Q: Which surface of the target does this minibinder cover? The target is a bacterial 7,8-dihydroneopterin aldolase.

Target sequence: MGKKLSYTIRLNNVVVYGFHGVHPEEKTLGQRFEIDLEYRLKNPADPWKDEEHSTISYVNAHSIISRVCSEKSFNLIETLGNRIIEEMRESYLVDFIVVRIRKPSVPIQGILDYVEVEVVWQAESE

Starting binder: MRERIEELTRKAERKLEADPDSAKAYLILQLLIHYFEHNGLLDDPYYIKARELYREAEEHQRRR

A model of the two together, with the target as the first chain:
Amino acid sequence: MGKKLSYTIRLNNVVVYGFHGVHPEEKTLGQRFEIDLEYRLKNPADPWKDEEHSTISYVNAHSIISRVCSEKSFNLIETLGNRIIEEMRESYLVDFIVVRIRKPSVPIQGILDYVEVEVVWQAESE
Amino acid sequence: MRERIEELTRKAERKLEADPDSAKAYLILQLLIHYFEHNGLLDDPYYIKARELYREAEEHQRRR
Repeated sequence: MGKKLSYTIRLNNVVVYGFHGVHPEEKTLGQRFEIDLEYRLKNPADPWKDEEHSTISYVNAHSIISRVCSEKSFNLIETLGNRIIEEMRESYLVDFIVVRIRKPSVPIQGILDYVEVEVVWQAESE
Repeated sequence: MRERIEELTRKAERKLEADPDSAKAYLILQLLIHYFEHNGLLDDPYYIKARELYREAEEHQRRR
């Protein structure tokens, strides 16, 4: 009879300072990256029970972003995004994950605030 | 870090002198500007220099 509640969790604009990029100057000076993470758990906590039995997923998700960004220097921000997705999937069963990464320093002339790359993973339909 | 900032500033200047549309110079200047802003070093002479070089490069491009 009833329908199952579903909800999406978003971490918006997680700011991390990292040394990602292909250019030596990026690896020396670093820059501020802005990261969005969006995901839906396959088996979310029942919001009607209002119970906390384990680490809240978005707290752990923030830790994953912070650690992945600081432990390594990636050449491509797409690769950084994929690693975040893989670490999330190691911790959680999800319907989908979206990672958006904004990079403000690029070798592009003209007025541009940032480049944004979006990496998406989606579970296969059953 | 100060020695690296000085070296990168000179590199950006040389590249702009050779090519006012240098993509590498734009990257270096953006990285310097963002570095100083992130660290709250807005009165640093190299921050001011990087902002001036970047503004001049942008104005050159707009005159096209």

A: It covers the target's stretch from H23 to Q31, which includes a short helix, along with nearby Y17 and a loop from P104 to G110. The binder's second helix supplies most of the contacts, flanked by the first and third. All structures and binding effects here are computed, not measured.

Q: What happens with K24→Y and Q61→Y in the binder?

A: The modelled interaction gets stronger, making this variant the running best. In helix 2, Y24 trades lysine's salt bridge with target E25 for a hydrogen bond and rests against H23. In helix 3, Y61 lies on target Q109 and G110, giving up a hydrogen bond to G110. The rings may cover these surfaces better, though neither is tested alone.

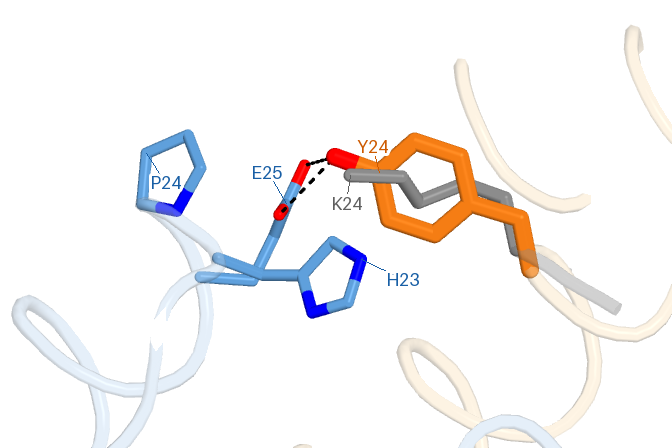
K24→Y beside target H23, P24 and E25, with the old side chain gray, the new one orange and target residues blue. Throughout, dashed lines are the polar contacts of just the one model drawn; the text goes by what most predictions agree on, which may be fewer bonds.

Q: And Y24→S with Y61→L?

A: This pair is predicted to weaken binding, so both tyrosines stay. No reliable pose emerges, but smaller side chains plausibly cover less of the target around E25 and Q109.

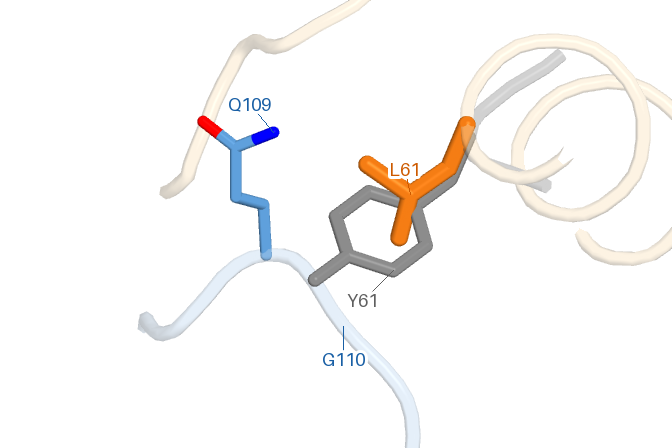
Y61→L beside target Q109 and G110.

Q: What about L31→M, Y35→M and Y61→Q?

A: The modelled interaction gets much weaker, and the variant is dropped. Binder L31 normally nestles among target E25, E26, L29, Q31 and S105, while Y35 meets L29 and Y61 meets the loop. Disturbing them together may cost too much, but the new arrangement is uncertain.

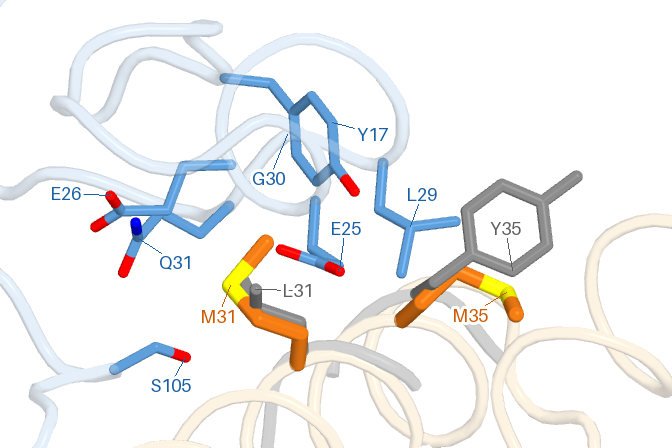
L31→M and Y35→M near target Y17, L29, Q31 and S105.

Q: How do L27→N, Y35→V and R62→V fare?

A: They are predicted to be very harmful and are not kept. Binder L27 bridges target H23 and E26 and the S105–P107 stretch, whereas R62 only grazes target I111. Polar asparagine may suit that bridging position poorly, although there is no dependable pose to confirm it.

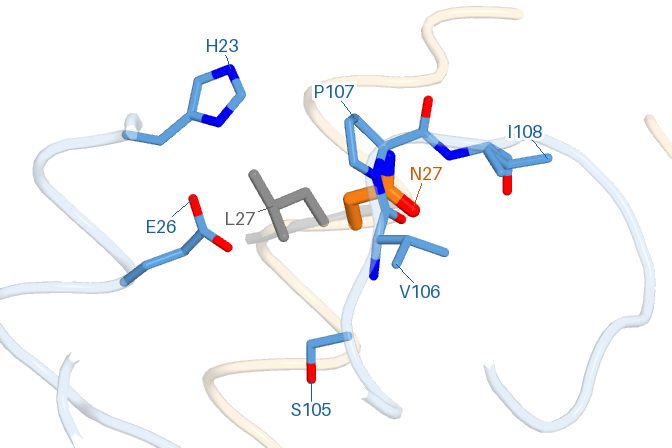
L27→N laid onto the earlier design's pose, near target H23, E26 and S105–I108.

Q: What do R4→K, D21→L and Q30→K do?

A: Together they are predicted to strengthen binding, and they join the running best. In helix 1, K4 sits more fully against target T28. Loop residue L21 hydrogen-bonds to target Q109 through its backbone, replacing aspartate's bond. K30 still touches target S105 but loses glutamine's bond to V106. These mixed changes do not clearly explain the gain.

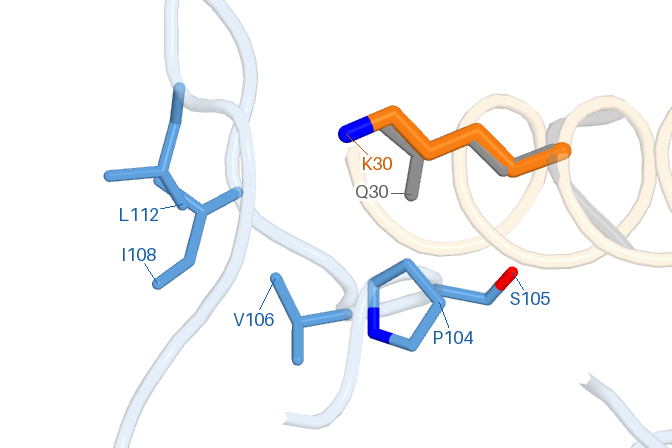
Q30→K near target P104, S105, V106 and L112.

Q: And K30→E with Y61→D?

A: The modelled interaction weakens, so the running best stands. E30 only skims the target loop, and D61 keeps target Q109 but loses G110. Reduced coverage or added negative charge could be responsible.

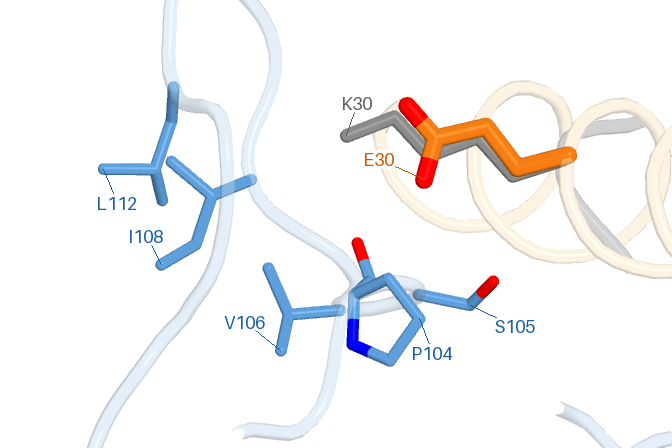
K30→E near target P104, S105 and V106.

Q: What comes of L27→F and Y35→H?

A: This pair is predicted to be helpful and is carried forward. F27 retains leucine's contacts, reaches target E25 and E26, and makes a backbone hydrogen bond to S105. H35 stays against target L29 and adds a backbone bond to Y17. That wider reach may outweigh the lost salt bridge between binder K11 and target E25.

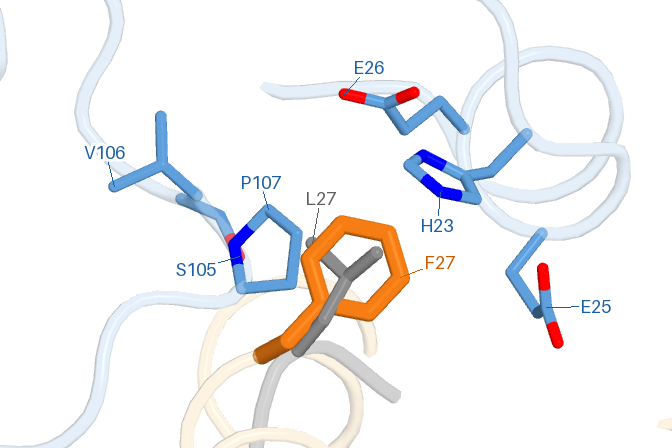
L27→F among target H23, E25, E26 and S105–P107.

Q: How about E17→Q and H34→G?

A: They are predicted to weaken binding and are left behind. Binder position 17 has no steady contact either way. H34, however, lies against target Q31, R32 and P104 and bonds to the R32 backbone, all of which glycine loses. Glycine also tends to loosen helices, making it the likelier cause.

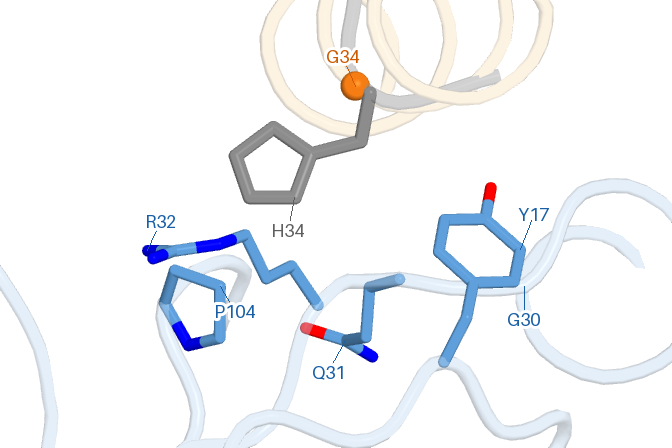
H34→G near target Y17, Q31, R32 and P104.

Q: What follows from L53→M, Y54→K and R64→Q?

A: The modelled interaction gets stronger, and this becomes the running best. None of these positions, in helix 3 and the tail, steadily touches the target before or after. Elsewhere, binder Y24 gains contact with target E25, while K30 loses packing against P104 and S105. The contacts leave the gain unexplained.

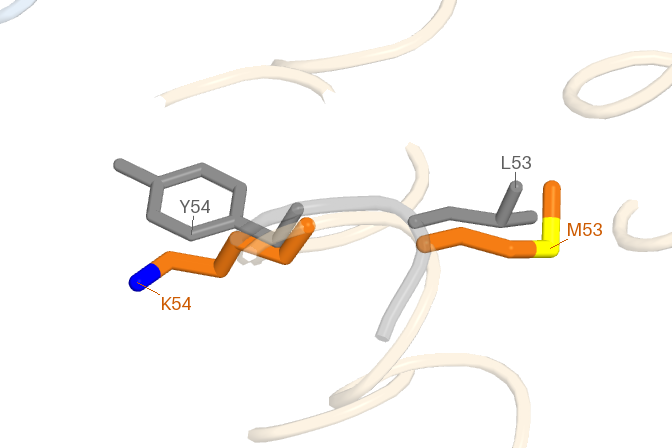
L53→M and Y54→K, with no target residue close enough to draw.

Q: And K30→Y with L32→S?

A: Predicted binding is much weaker, so neither stays. Y30 leans on target P104 and S105 but lacks lysine's hydrogen bonds to the P104 and L112 backbones. Small, polar S32 hardly reaches target L29, which leucine covers. Either loss could matter.

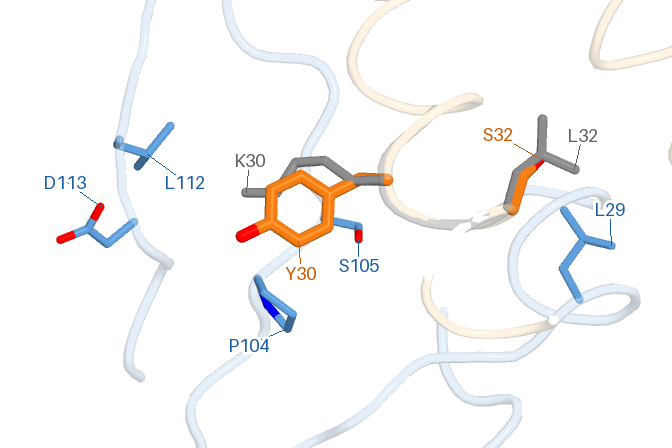
K30→Y and L32→S near target L29, P104, S105 and L112.

Q: What about L8→I and L31→D?

A: The variant is predicted to be very harmful and is set aside. I8 keeps leucine's contacts with target E25 and L29. D31 holds on to target L29 and hydrogen-bonds to S105, but loses E25, E26 and Q31. A carboxylate probably fits badly in a sheltered spot beside the target's glutamates.

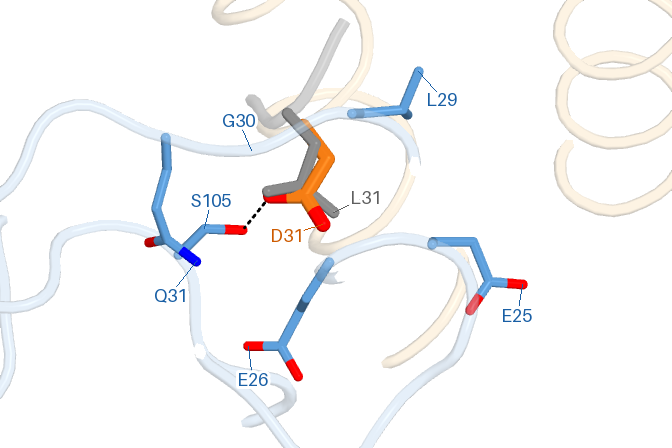
L31→D among target E25, E26, L29, Q31 and S105.

Q: How do F27→Y and E58→L turn out?

A: The modelled interaction gets far weaker, leaving the running best unchanged. Y27 gains a hydrogen bond to target E25 but loses H23, and L58 touches target I111 as glutamate does. Binder A23, Y24 and Y61 also shed contacts. The added hydroxyl may shift the fit, though L58 could contribute.

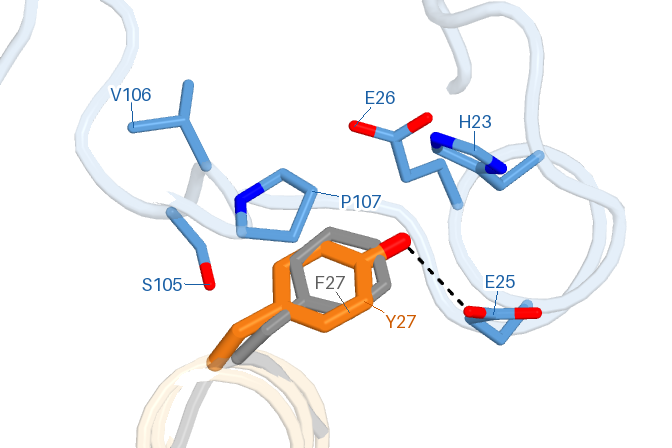
F27→Y among target H23, E25, E26 and S105–P107.

Q: And L21→F, E58→R and Y61→F?

A: These are predicted to be harmful and are not adopted. F21 makes a backbone bond to target Q109, and R58 still meets I111. F61 loses target Q109 and the hydrogen bond that Y61 makes to the G110 backbone in the running best. That hints at a role for the hydroxyl, without isolating it.

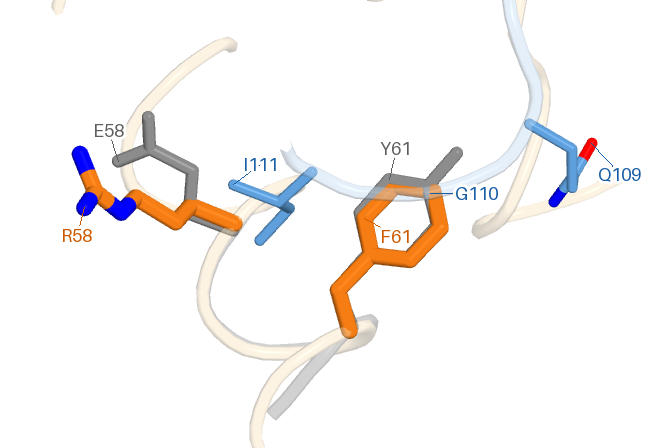
Y61→F and E58→R beside target Q109, G110 and I111.

Q: What happens with F27→K and K30→N?

A: Binding is predicted to weaken greatly, so the variant is discarded. Its placement is unreliable, but lysine would bring charge into the space that the nonpolar ring fills, and asparagine may be too short to reach the target backbone at P104 and L112.

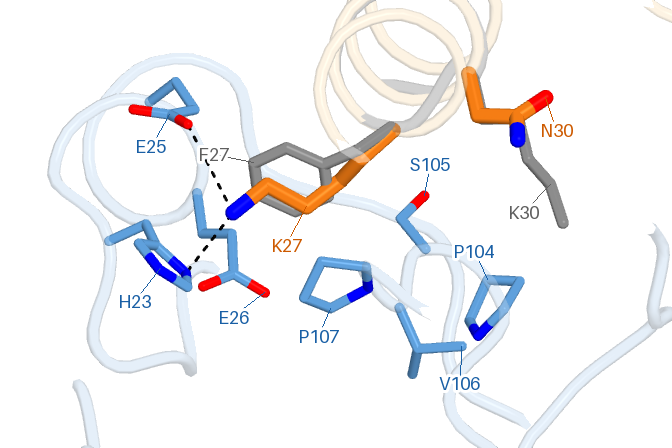
F27→K and K30→N near target H23, E26 and P104–P107.

Q: What about L8→A and F27→M?

A: The modelled interaction gets stronger, and both enter the running best. A8 largely withdraws from target E25 and L29. M27 keeps target H23, E26 and S105–P107, but loses E25 and the backbone bond to S105. Meanwhile, binder K11 regains its salt bridge to target E25, and binder L21 and A23 settle against Q109 and P107, respectively. Less bulk may let these neighbors sit better.

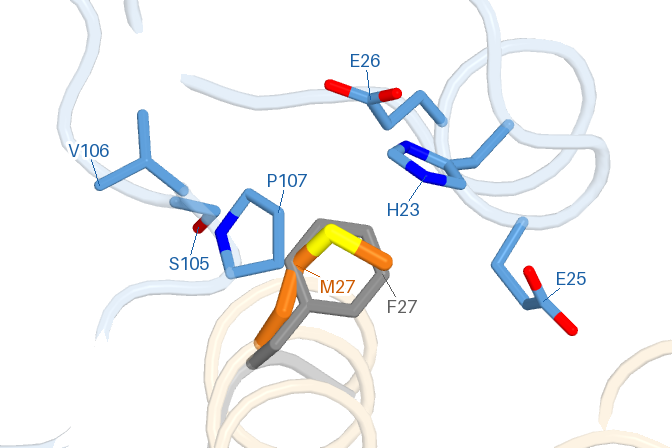
F27→M among target H23, E25, E26 and S105–P107.

Q: And M27→F with I33→V?

A: This is predicted to weaken binding, so M27 and I33 remain. Position 33 has no steady target contact either way. F27 recovers its backbone bond to target S105, but binder L21 loses its packing against Q109, and A23 loses P107. Methionine may fit this background better, although valine could also disturb the helix.

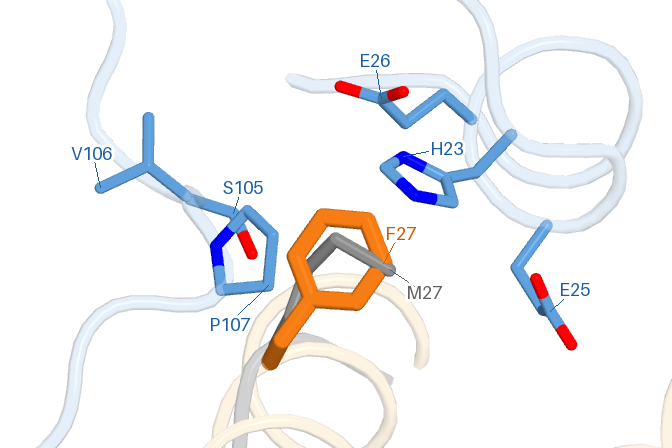
M27→F near target H23, E26 and S105–P107.

Q: How do K15→L, M27→F and H34→G fare?

A: The modelled interaction gets much weaker, and none is kept. Binder position 15 stays off the interface. F27 touches the same target residues as methionine, but binder L21 and A23 again lose contacts. G34 again gives up target Q31, R32 and P104, which adds to the suspicion that the histidine matters.

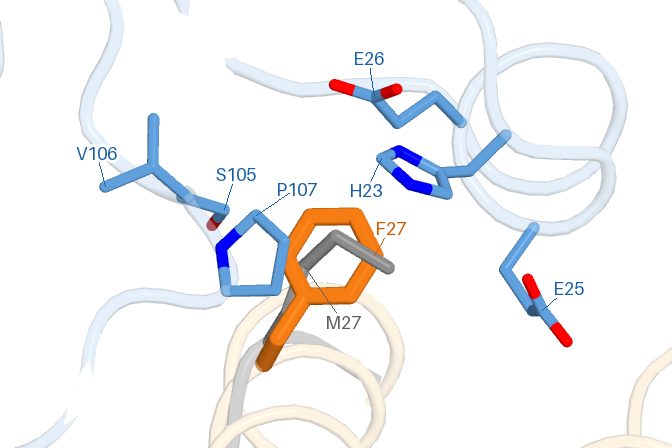
M27→F beside target H23, E25, E26 and S105–P107.

Q: What do L31→Y and R62→Y do?

A: They are predicted to be very harmful, and the running best holds. No trustworthy pose results. Since binder R62 only brushes target I111 while L31 is closely surrounded, crowding by Y31 is a reasonable guess.

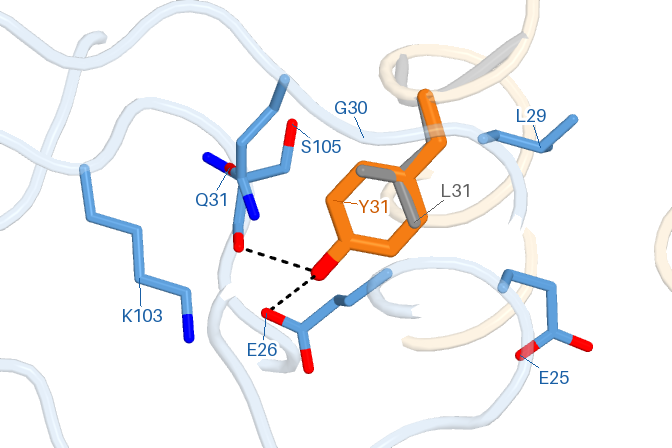
L31→Y among target E25, E26, L29, Q31 and S105.

Q: Which design is best overall?

A: It is the variant that introduces L8→A and F27→M, with predicted binding far stronger than at the start and a confidently modelled interface. Altogether it carries R4→K, L8→A, D21→L, K24→Y, L27→M, Q30→K, Y35→H, L53→M, Y54→K, Q61→Y and R64→Q.

Its sequence: MREKIEEATRKAERKLEADPLSAYAYMILKLLIHHFEHNGLLDDPYYIKAREMKREAEEHYRRQ

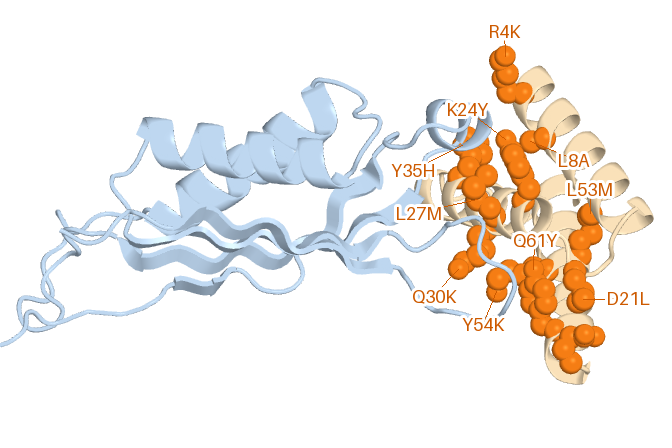
The whole final complex, with the target pale blue, the binder pale orange and side chains that differ from the start as orange spheres.

Q: So what does this target want from a binder?

A: The predictions favor a nonpolar center on helix 2, lying between the target's short helix and its loop. That means leucine at binder positions 31 and 32, against target L29, and methionine at 27, where leucine and phenylalanine also serve.

Around that center, they favor side chains that combine surface contact with hydrogen bonding: Y24 at target H23 and E25, K30 at the loop backbone, and H34 at target R32. At the edges, binder Y61 covers target Q109 and G110, H35 meets target Y17 and L29, and K11 pairs with target E25.

The predictions disfavor variants with polar or charged residues at 27, aspartate, tyrosine or methionine at 31, serine at 32, glycine at 34, or the replacements tried for K30 and Y61. Because the replacements always come in groups, each of these preferences remains an inference.